# Mutating a minibinder against an MmcQ/YjbR family protein

Our target is an MmcQ/YjbR family DNA-binding protein from Bacteroidota: MEHFDWVQQICESKALVTAEFPFNETTIVWKVAGKMFCLGDIESFQSIALKCDPEKALELRSEYPQIKGAFHMSKVHWNDITFEGLSKPFVESLINHSYEIVVQKLPKETREIILHQ

Our starting design is a minibinder of 76 residues: MLFKKEEVLKKFREVGEKYQPSALKVIDEFEKDVVTYEYLTVDDLQDLAEYLMAGGIKPKTIAKFEELIEEIKANN

Here is the predicted structure of the unmutated complex.
């Protein structure tokens, strides 16, 4: 509950973000302009999967035991982030990083919509 | 590089039908998010593979989709 509320607030405060359950009833997916940037299991909500620059992803995994290559996603581009023992501002920075990576690869017209928000 | 969306999705559905039919519903979810697109980029192909992973498609089947992606890239 508590982790879900602040993660939801961070994700949904961003431009063009939707929260969906595209695959099943328990996996929430936050998307920006239809592209996934944050996923979590709503039943326990002890971790999220976030997209990350590949070199930064490896550095984070070596530094933080809470951060591992994603179990259900490409381990090159995605980390699993377990919340326990991490500060909210640090996790927020990782959510922001994921959002920005996805936005950078959107079509120009869509990126311009985000900039005008 | 740009790829015709309908040709890509047809090929992905053929792989799904052959190796893991549950992939078809995941491909449908991806299509909803790109309904207005005529073409897909290399990044869109990777995103489709990521949809399949997130949708619970087995690693052995994901490998078939990754082979298809390399074939599509090579034939353009």

Let's begin with the site. The target offers a hydrophobic patch made of Pro22, Phe23 and Met73 in loops, and Met36 and Trp78 on strands. With them come three positive charges, Lys31, Lys35 and Lys51.

The binder meets this surface with two helices. Helix 3 lays Glu50, Tyr51, Met53 and Ala54 against the patch, while its acidic side chains pair with target Lys35 and Lys51. Helix 2 adds Val26, Glu29 and Asp33. Every structure and binding change we discuss is computed, and none has been measured.

## Step 1: G55W

G55W versus the starting design: predicted to be far weaker. The binder's Gly55, in helix 3, only grazes target Phe23. With tryptophan there, the binder can no longer be placed reliably on the target. Perhaps there is no room for so large a ring system, but we have no new contacts to check that against. We keep glycine.

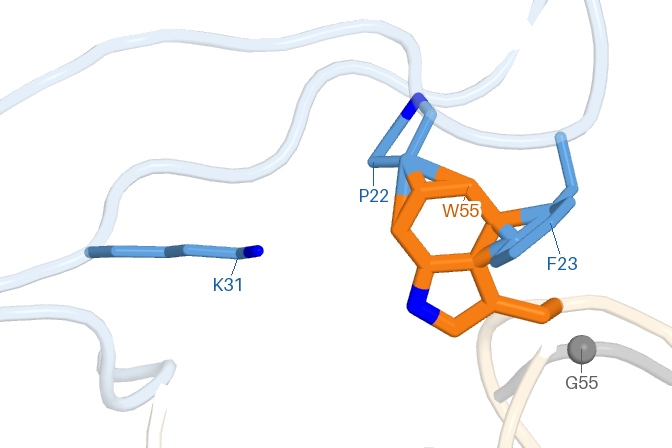
G55W, with the old residue in gray, the new side chain in orange, and target Pro22, Phe23 and Lys31 in blue. Dashes in these pictures mark polar contacts in a single prediction; the text follows the consensus of the predictions, so the two can differ.

## Step 2: A54F

A54F yields a binder that is expected to grip the target far less firmly than the starting design. Ala54, in helix 3, tucks its methyl group against target Phe23, Met36 and Met73. Phenylalanine matches that greasy chemistry, yet no dependable complex emerges, which suggests that the trouble is its size. Alanine stays.

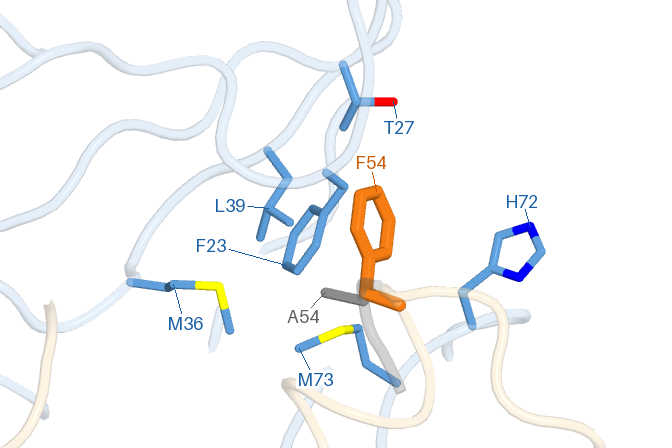
A54F among target Phe23, Met36, Leu39, His72 and Met73.

## Step 3: E29M

Should E29M be adopted, the target is predicted to be held more weakly than by the starting design. Glu29, in the binder's helix 2, rests against target Pro22. Methionine keeps a long side chain and removes the charge, but the binding arrangement becomes uncertain, so contacts cannot tell us why it loses. We leave it behind.

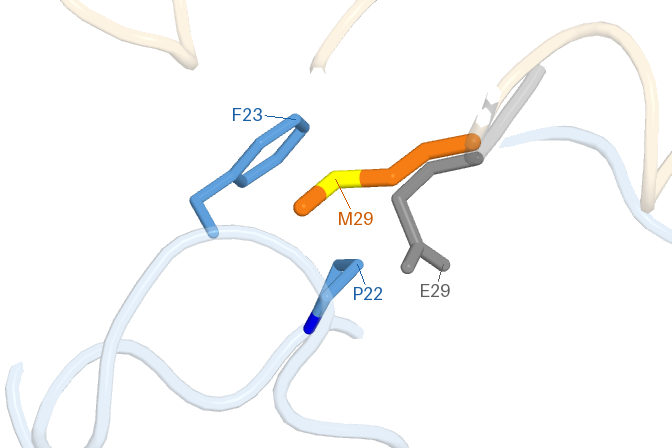
E29M beside target Pro22 and Phe23.

## Step 4: E50D

The flag on E50D is a possible affinity gain, predicted to be large against the starting design. In helix 3, Glu50 forms a salt bridge with target Lys51, leans on Met73 and Trp78, and hydrogen bonds to that tryptophan. Aspartate, one methylene shorter, gives up the salt bridge and keeps the rest.

Elsewhere, binder Tyr37 now meets target Pro107 and binder Gln46 meets target His77, while binder Ala54 loses target Met36. One reading is that the shorter acid lets the binder settle more comfortably, which outweighs the lost charge pair. We carry E50D forward as the best design so far.

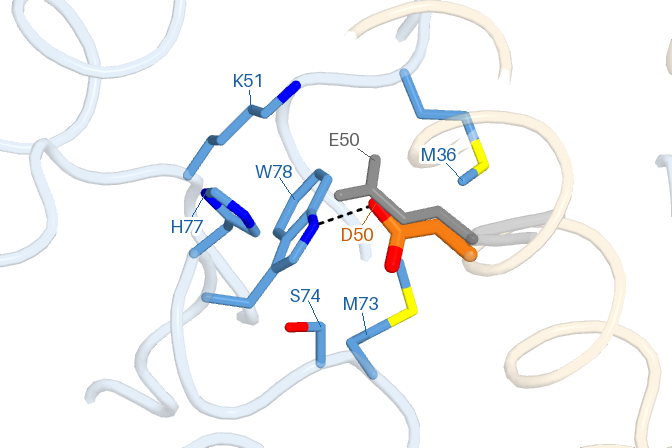
E50D with target Lys51, Met73, His77 and Trp78.

## Step 5: L40F

L40F versus the best design so far: about equivalent in predicted binding. Position 40 lies in a binder loop, and neither leucine nor phenylalanine stays in touch with the target.

The changes are indirect. Binder Tyr51 gains packing and a hydrogen bond with target Lys31, and Ala54 recovers target Met36. Meanwhile, binder Glu29, Gln46 and Asp50 stop packing against target Pro22, His77 and Trp78, respectively. These shifts may simply cancel, and this variant is not taken forward.

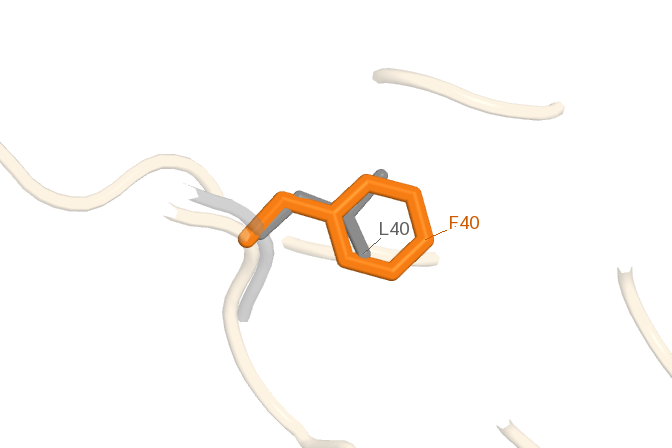
L40F, with no target residue near enough to draw.

## Step 6: L40F and V42P

L40F with V42P yields a binder modelled to grip the target about as firmly as the best design so far. Position 42 sits early in helix 3, where a helix most readily tolerates proline. Neither position has a lasting target contact, before or after.

Again binder Tyr51 engages target Lys31 and Ala54 regains target Met36. But Glu29 leaves target Pro22, and Tyr51 loses its hydrogen bond to the backbone of target Gly34. We still carry only E50D.

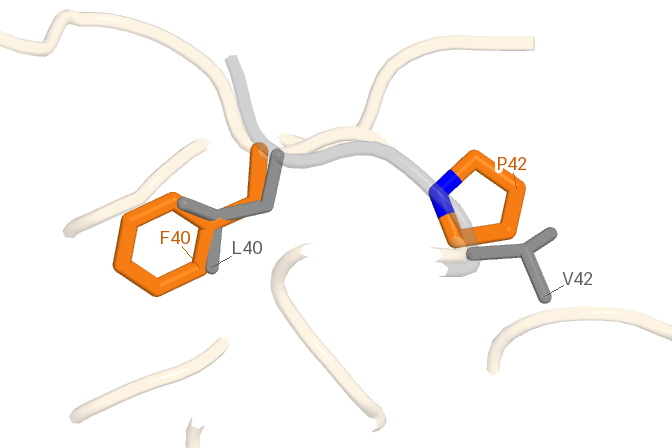
L40F and V42P, with no target residue within drawing range.

## Step 7: T36D and V42P

Should T36D and V42P be adopted, we expect the target to be held about as tightly as by the best design so far. T36D puts a negative charge in a binder loop. Neither the old nor the new residues engage the target steadily, and the rest of the interface is unchanged, which fits the even result. We set the pair aside.

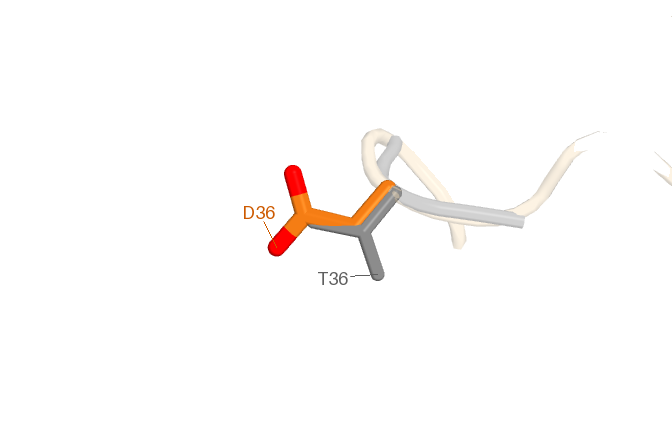
T36D, with no target residue close enough to show.

## Step 8: T36D and L40F

The flag on T36D with L40F is a possible affinity gain, computed to be large over the best design so far. Both loop positions still lack steady contact with the target. Elsewhere, binder Asp47 now lies against target Lys35, and Tyr51 meets target Pro22 and trades its hydrogen bond to target Gly34 for one to Lys31. Binder Glu29 and Gln46 let go of target Pro22 and His77.

These contacts do not fully explain the gain, since the bond to Lys31 also appears in steps 5 and 6. The two mutations may shape the loop together, as neither helps in its earlier setting, but we have not seen T36D alone. We carry both forward with E50D.

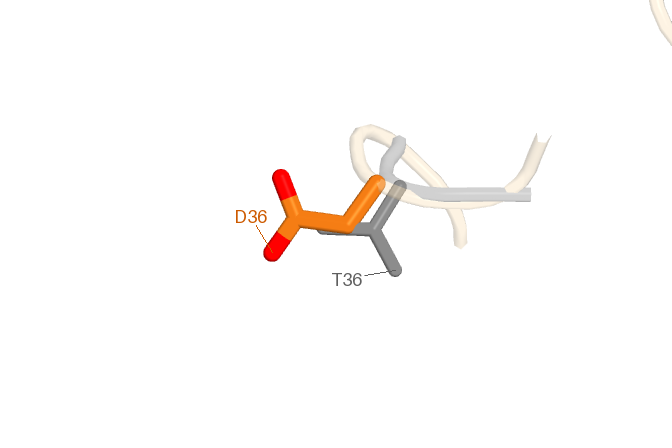
T36D in close-up, with no target residue near enough to appear.

## Step 9: D44Q

D44Q versus the best design so far: far weaker, by prediction. Asp44, in helix 3, makes a salt bridge with target Lys35, whereas neutral glutamine finds no lasting partner. Binder Asp43 picks up that lysine, and Asp50 loses its packing against target Trp78. Apparently a neighboring acid cannot stand in for the charge at position 44. We keep Asp44.

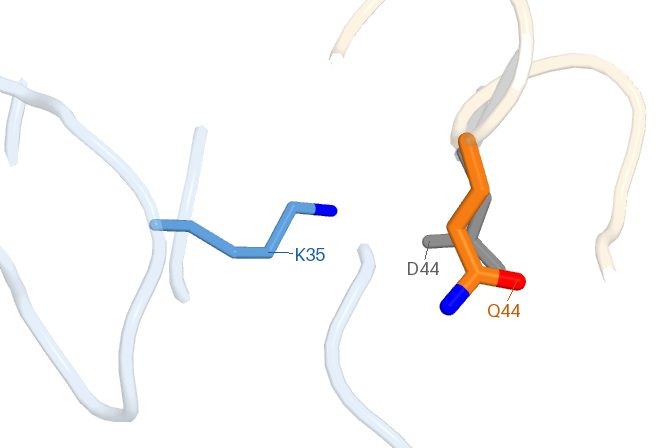
D44Q beside target Lys35.

## Step 10: E29H and D47Y

E29H with D47Y yields a binder predicted to grip far less firmly than the best design so far. Binder Glu29 now only brushes target Pro22, but Asp47, in helix 3, forms salt bridges with both target Lys35 and Lys51. After the mutations, there is no trustworthy bound structure. Replacing that acid with a bulky, neutral ring is a plausible cause, though we cannot separate it from the histidine. Both are dropped.

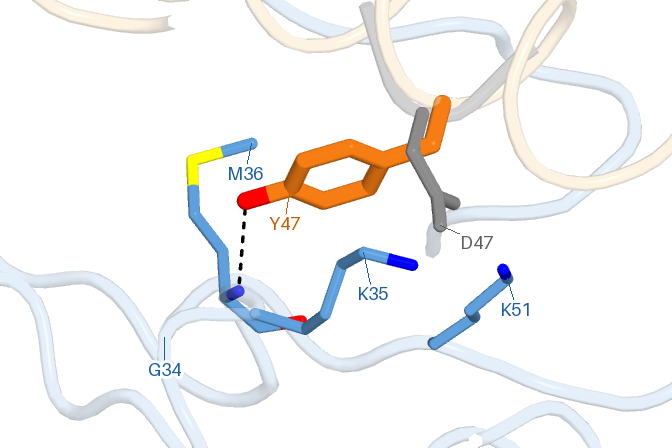
D47Y with target Gly34, Lys35, Met36 and Lys51.

## Step 11: D50L

Should D50L be adopted, the modelled hold on the target is far weaker than that of the best design so far. Binder Asp50 touches target Met73 and Trp78 and hydrogen bonds to the latter. Leucine has a similar branched shape but no charge and no oxygen to accept that bond, and the binder's placement becomes uncertain. It seems this spot needs polarity despite its greasy neighbors. Aspartate stays.

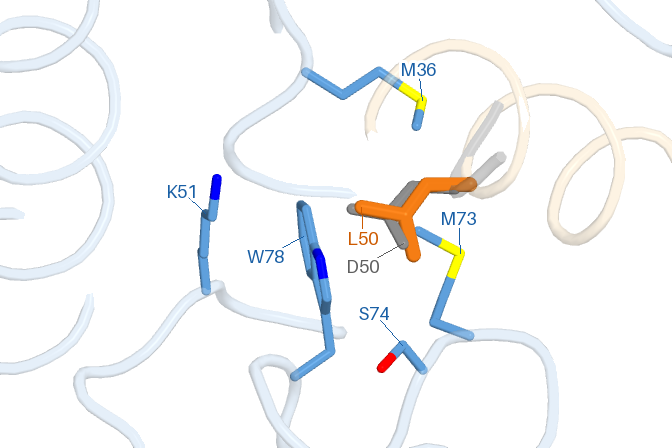
D50L among target Met36, Lys51, Met73, Ser74 and Trp78.

## Step 12: A54M

The flag on A54M is a possible affinity loss, as computed against the best design so far. In that design, binder Ala54 touches target Phe23, Met36 and Met73. Methionine gives up Met36 and reaches on to target Leu39 and His72, while binder Asp50 stops packing against target Trp78. The added bulk may nudge helix 3 out of its seat, so we keep alanine.

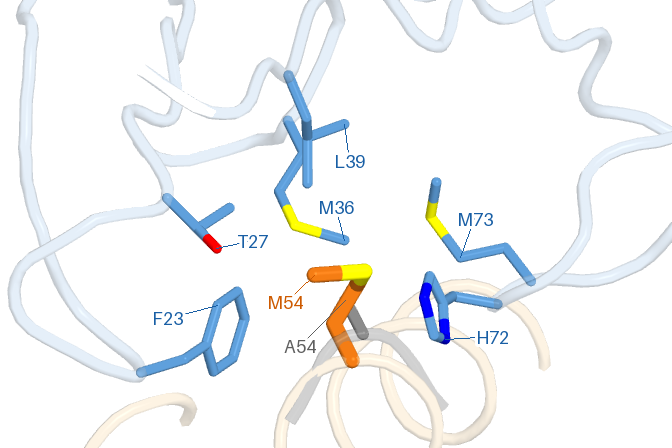
A54M among target Phe23, Met36, Leu39, His72 and Met73.

## Step 13: D33A

D33A versus the best design so far: predicted to be weaker. Asp33, in helix 2, lies against target Lys31 and Gly34 and forms a salt bridge with the lysine, although it also sits near the like charge of target Glu20. Alanine retains only Gly34.

Binder Tyr51 also loses its packing against target Pro22 and Lys31 and bonds to the Gly34 backbone again, while binder Glu29 returns to Pro22. The pairing with Lys31 seems worth more than relief from repulsion, and Asp33 stays.

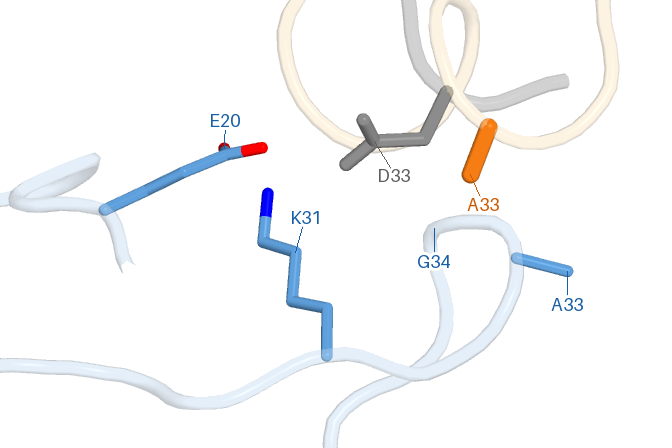
D33A with target Glu20, Lys31, Ala33 and Gly34.

## Step 14: D50V

D50V yields a binder expected to grip far less firmly than the best design so far. Valine still touches target Trp78, but it loses aspartate's hydrogen bond and the contact with target Met73. Binder Asp47 and Tyr51 also lose packing against target Lys35 and Pro22, respectively. Taken with glutamate and leucine, this suggests that position 50 needs both short reach and a hydrogen bond acceptor. We keep Asp50.

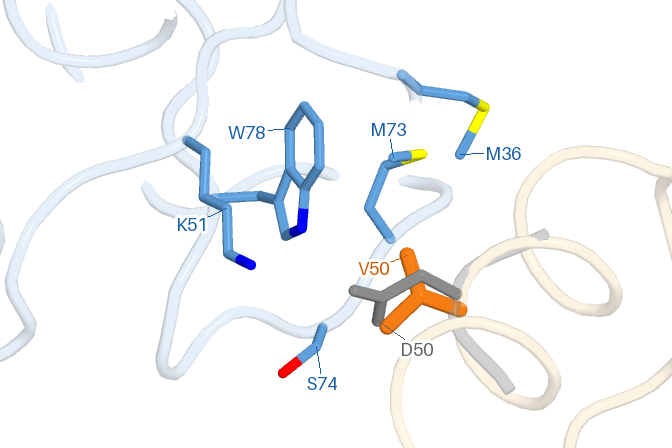
D50V with target Met36, Lys51, Met73, Ser74 and Trp78.

## Step 15: E29K and A54V

Should E29K and A54V be adopted, the target is predicted to be held far more weakly than by the best design so far. Where binder Glu29 only skims target Pro22, lysine hydrogen bonds to its backbone. Valine at binder position 54 keeps target Phe23 and Met73 but exchanges Met36 for Leu39.

Binder Tyr37 gains target Lys35, and Asp50 bonds to the backbone of target Ser74. However, binder Asp33, Asp47 and Asp50 lose packing against target Lys31, Lys35 and Trp78, respectively. Crowding at position 54 would fit the earlier steps, but either mutation could contribute. Neither is kept.

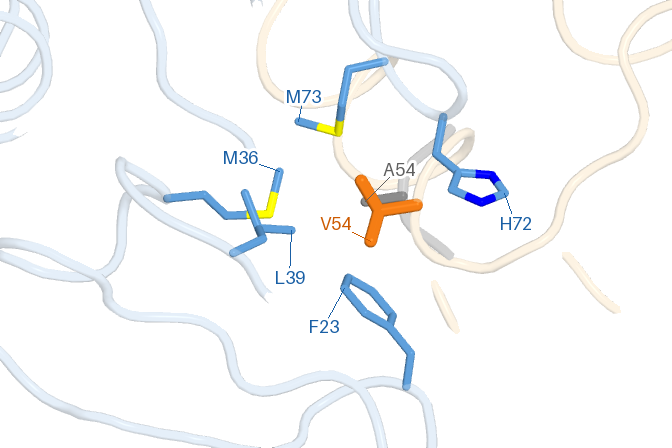
A54V among target Phe23, Met36, Leu39, His72 and Met73.

## Step 16: M53D

The flag on M53D is a possible loss of predicted affinity relative to the best design so far. Met53, in helix 3, covers target Met73 and Ser74, while aspartate touches His72 and Met73. Binder Asp50 gains a hydrogen bond to the backbone of target Ser74 but loses packing against Trp78, and binder Tyr51 leaves target Pro22. A short, charged group is probably a poorer cover for Met73 than a flexible, nonpolar one. Methionine stays.

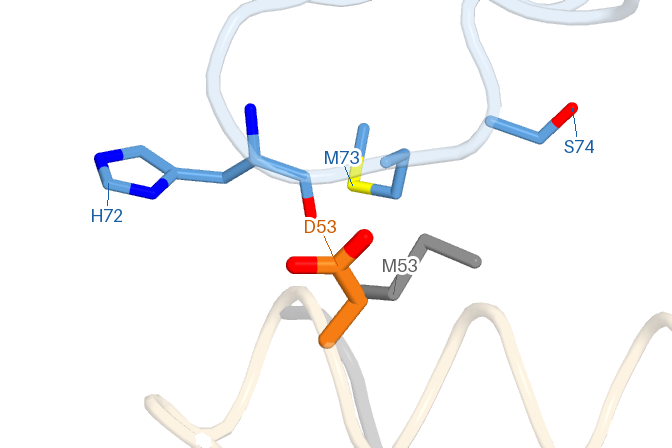
M53D beside target His72, Met73 and Ser74.

## Step 17: Y37K

Y37K versus the best design so far: computed to be weaker. From a binder loop, Tyr37 rests on target Pro107, and aromatic rings often pair well with proline. Lysine makes only a glancing contact there, and binder Asp47 loses its packing against target Lys35. The missing ring may be responsible, or the added positive charge near a lysine-rich surface. We keep tyrosine.

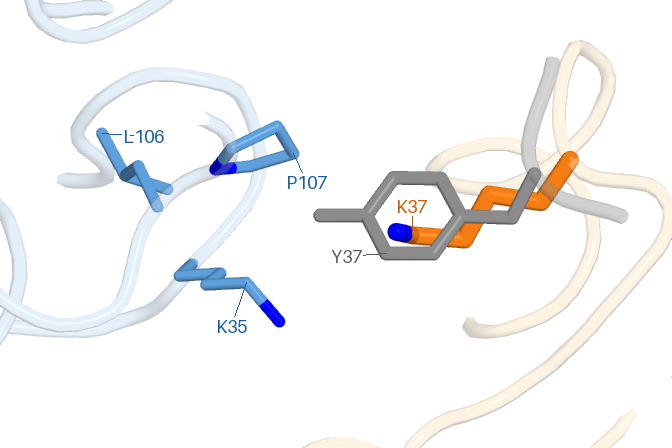
Y37K with target Lys35, Leu106 and Pro107.

## The design with T36D, L40F and E50D

The best design overall carries T36D, L40F and E50D, and it is predicted to bind far better than the start, with a confidently modelled interface.

Here is its sequence: MLFKKEEVLKKFREVGEKYQPSALKVIDEFEKDVVDYEYFTVDDLQDLADYLMAGGIKPKTIAKFEELIEEIKANN

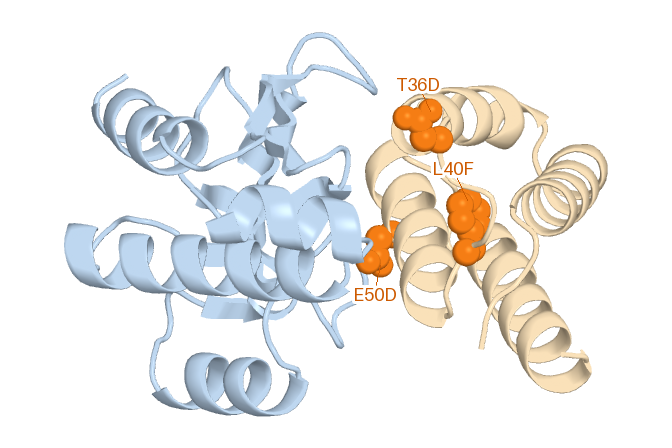
The whole final complex, with the target in pale blue, the binder in pale orange, and side chains that differ from the start as orange spheres.

So what does this target want from a binder? The predictions favor a closely fitted hydrophobic center on helix 3. That means a small Ala54 against target Phe23, Met36 and Met73, and a nonpolar Met53 over target Met73. Binder Tyr51, never mutated here, lays its ring across target Pro22, Phe23 and Met36 and hydrogen bonds to Lys31.

Around that center, they favor acids. Binder Asp33 pairs with target Lys31, Asp44 with target Lys35, and Asp47 with target Lys35 and Lys51. The untested Asp43 pairs with target Lys105. At position 50, the preferred partner for target Trp78 is the short, hydrogen-bonding aspartate. In the binder's loop, they favor aromatic Tyr37 on target Pro107, along with Asp36 and Phe40 together, which appear to act indirectly.

The predictions argue against adding bulk at binder positions 54 and 55, removing the acids that face the lysines, or putting a longer or nonpolar side chain at 50. They also disfavor aspartate at 53 and lysine at 37, and no variant that replaces Glu29 does as well as the design that keeps it.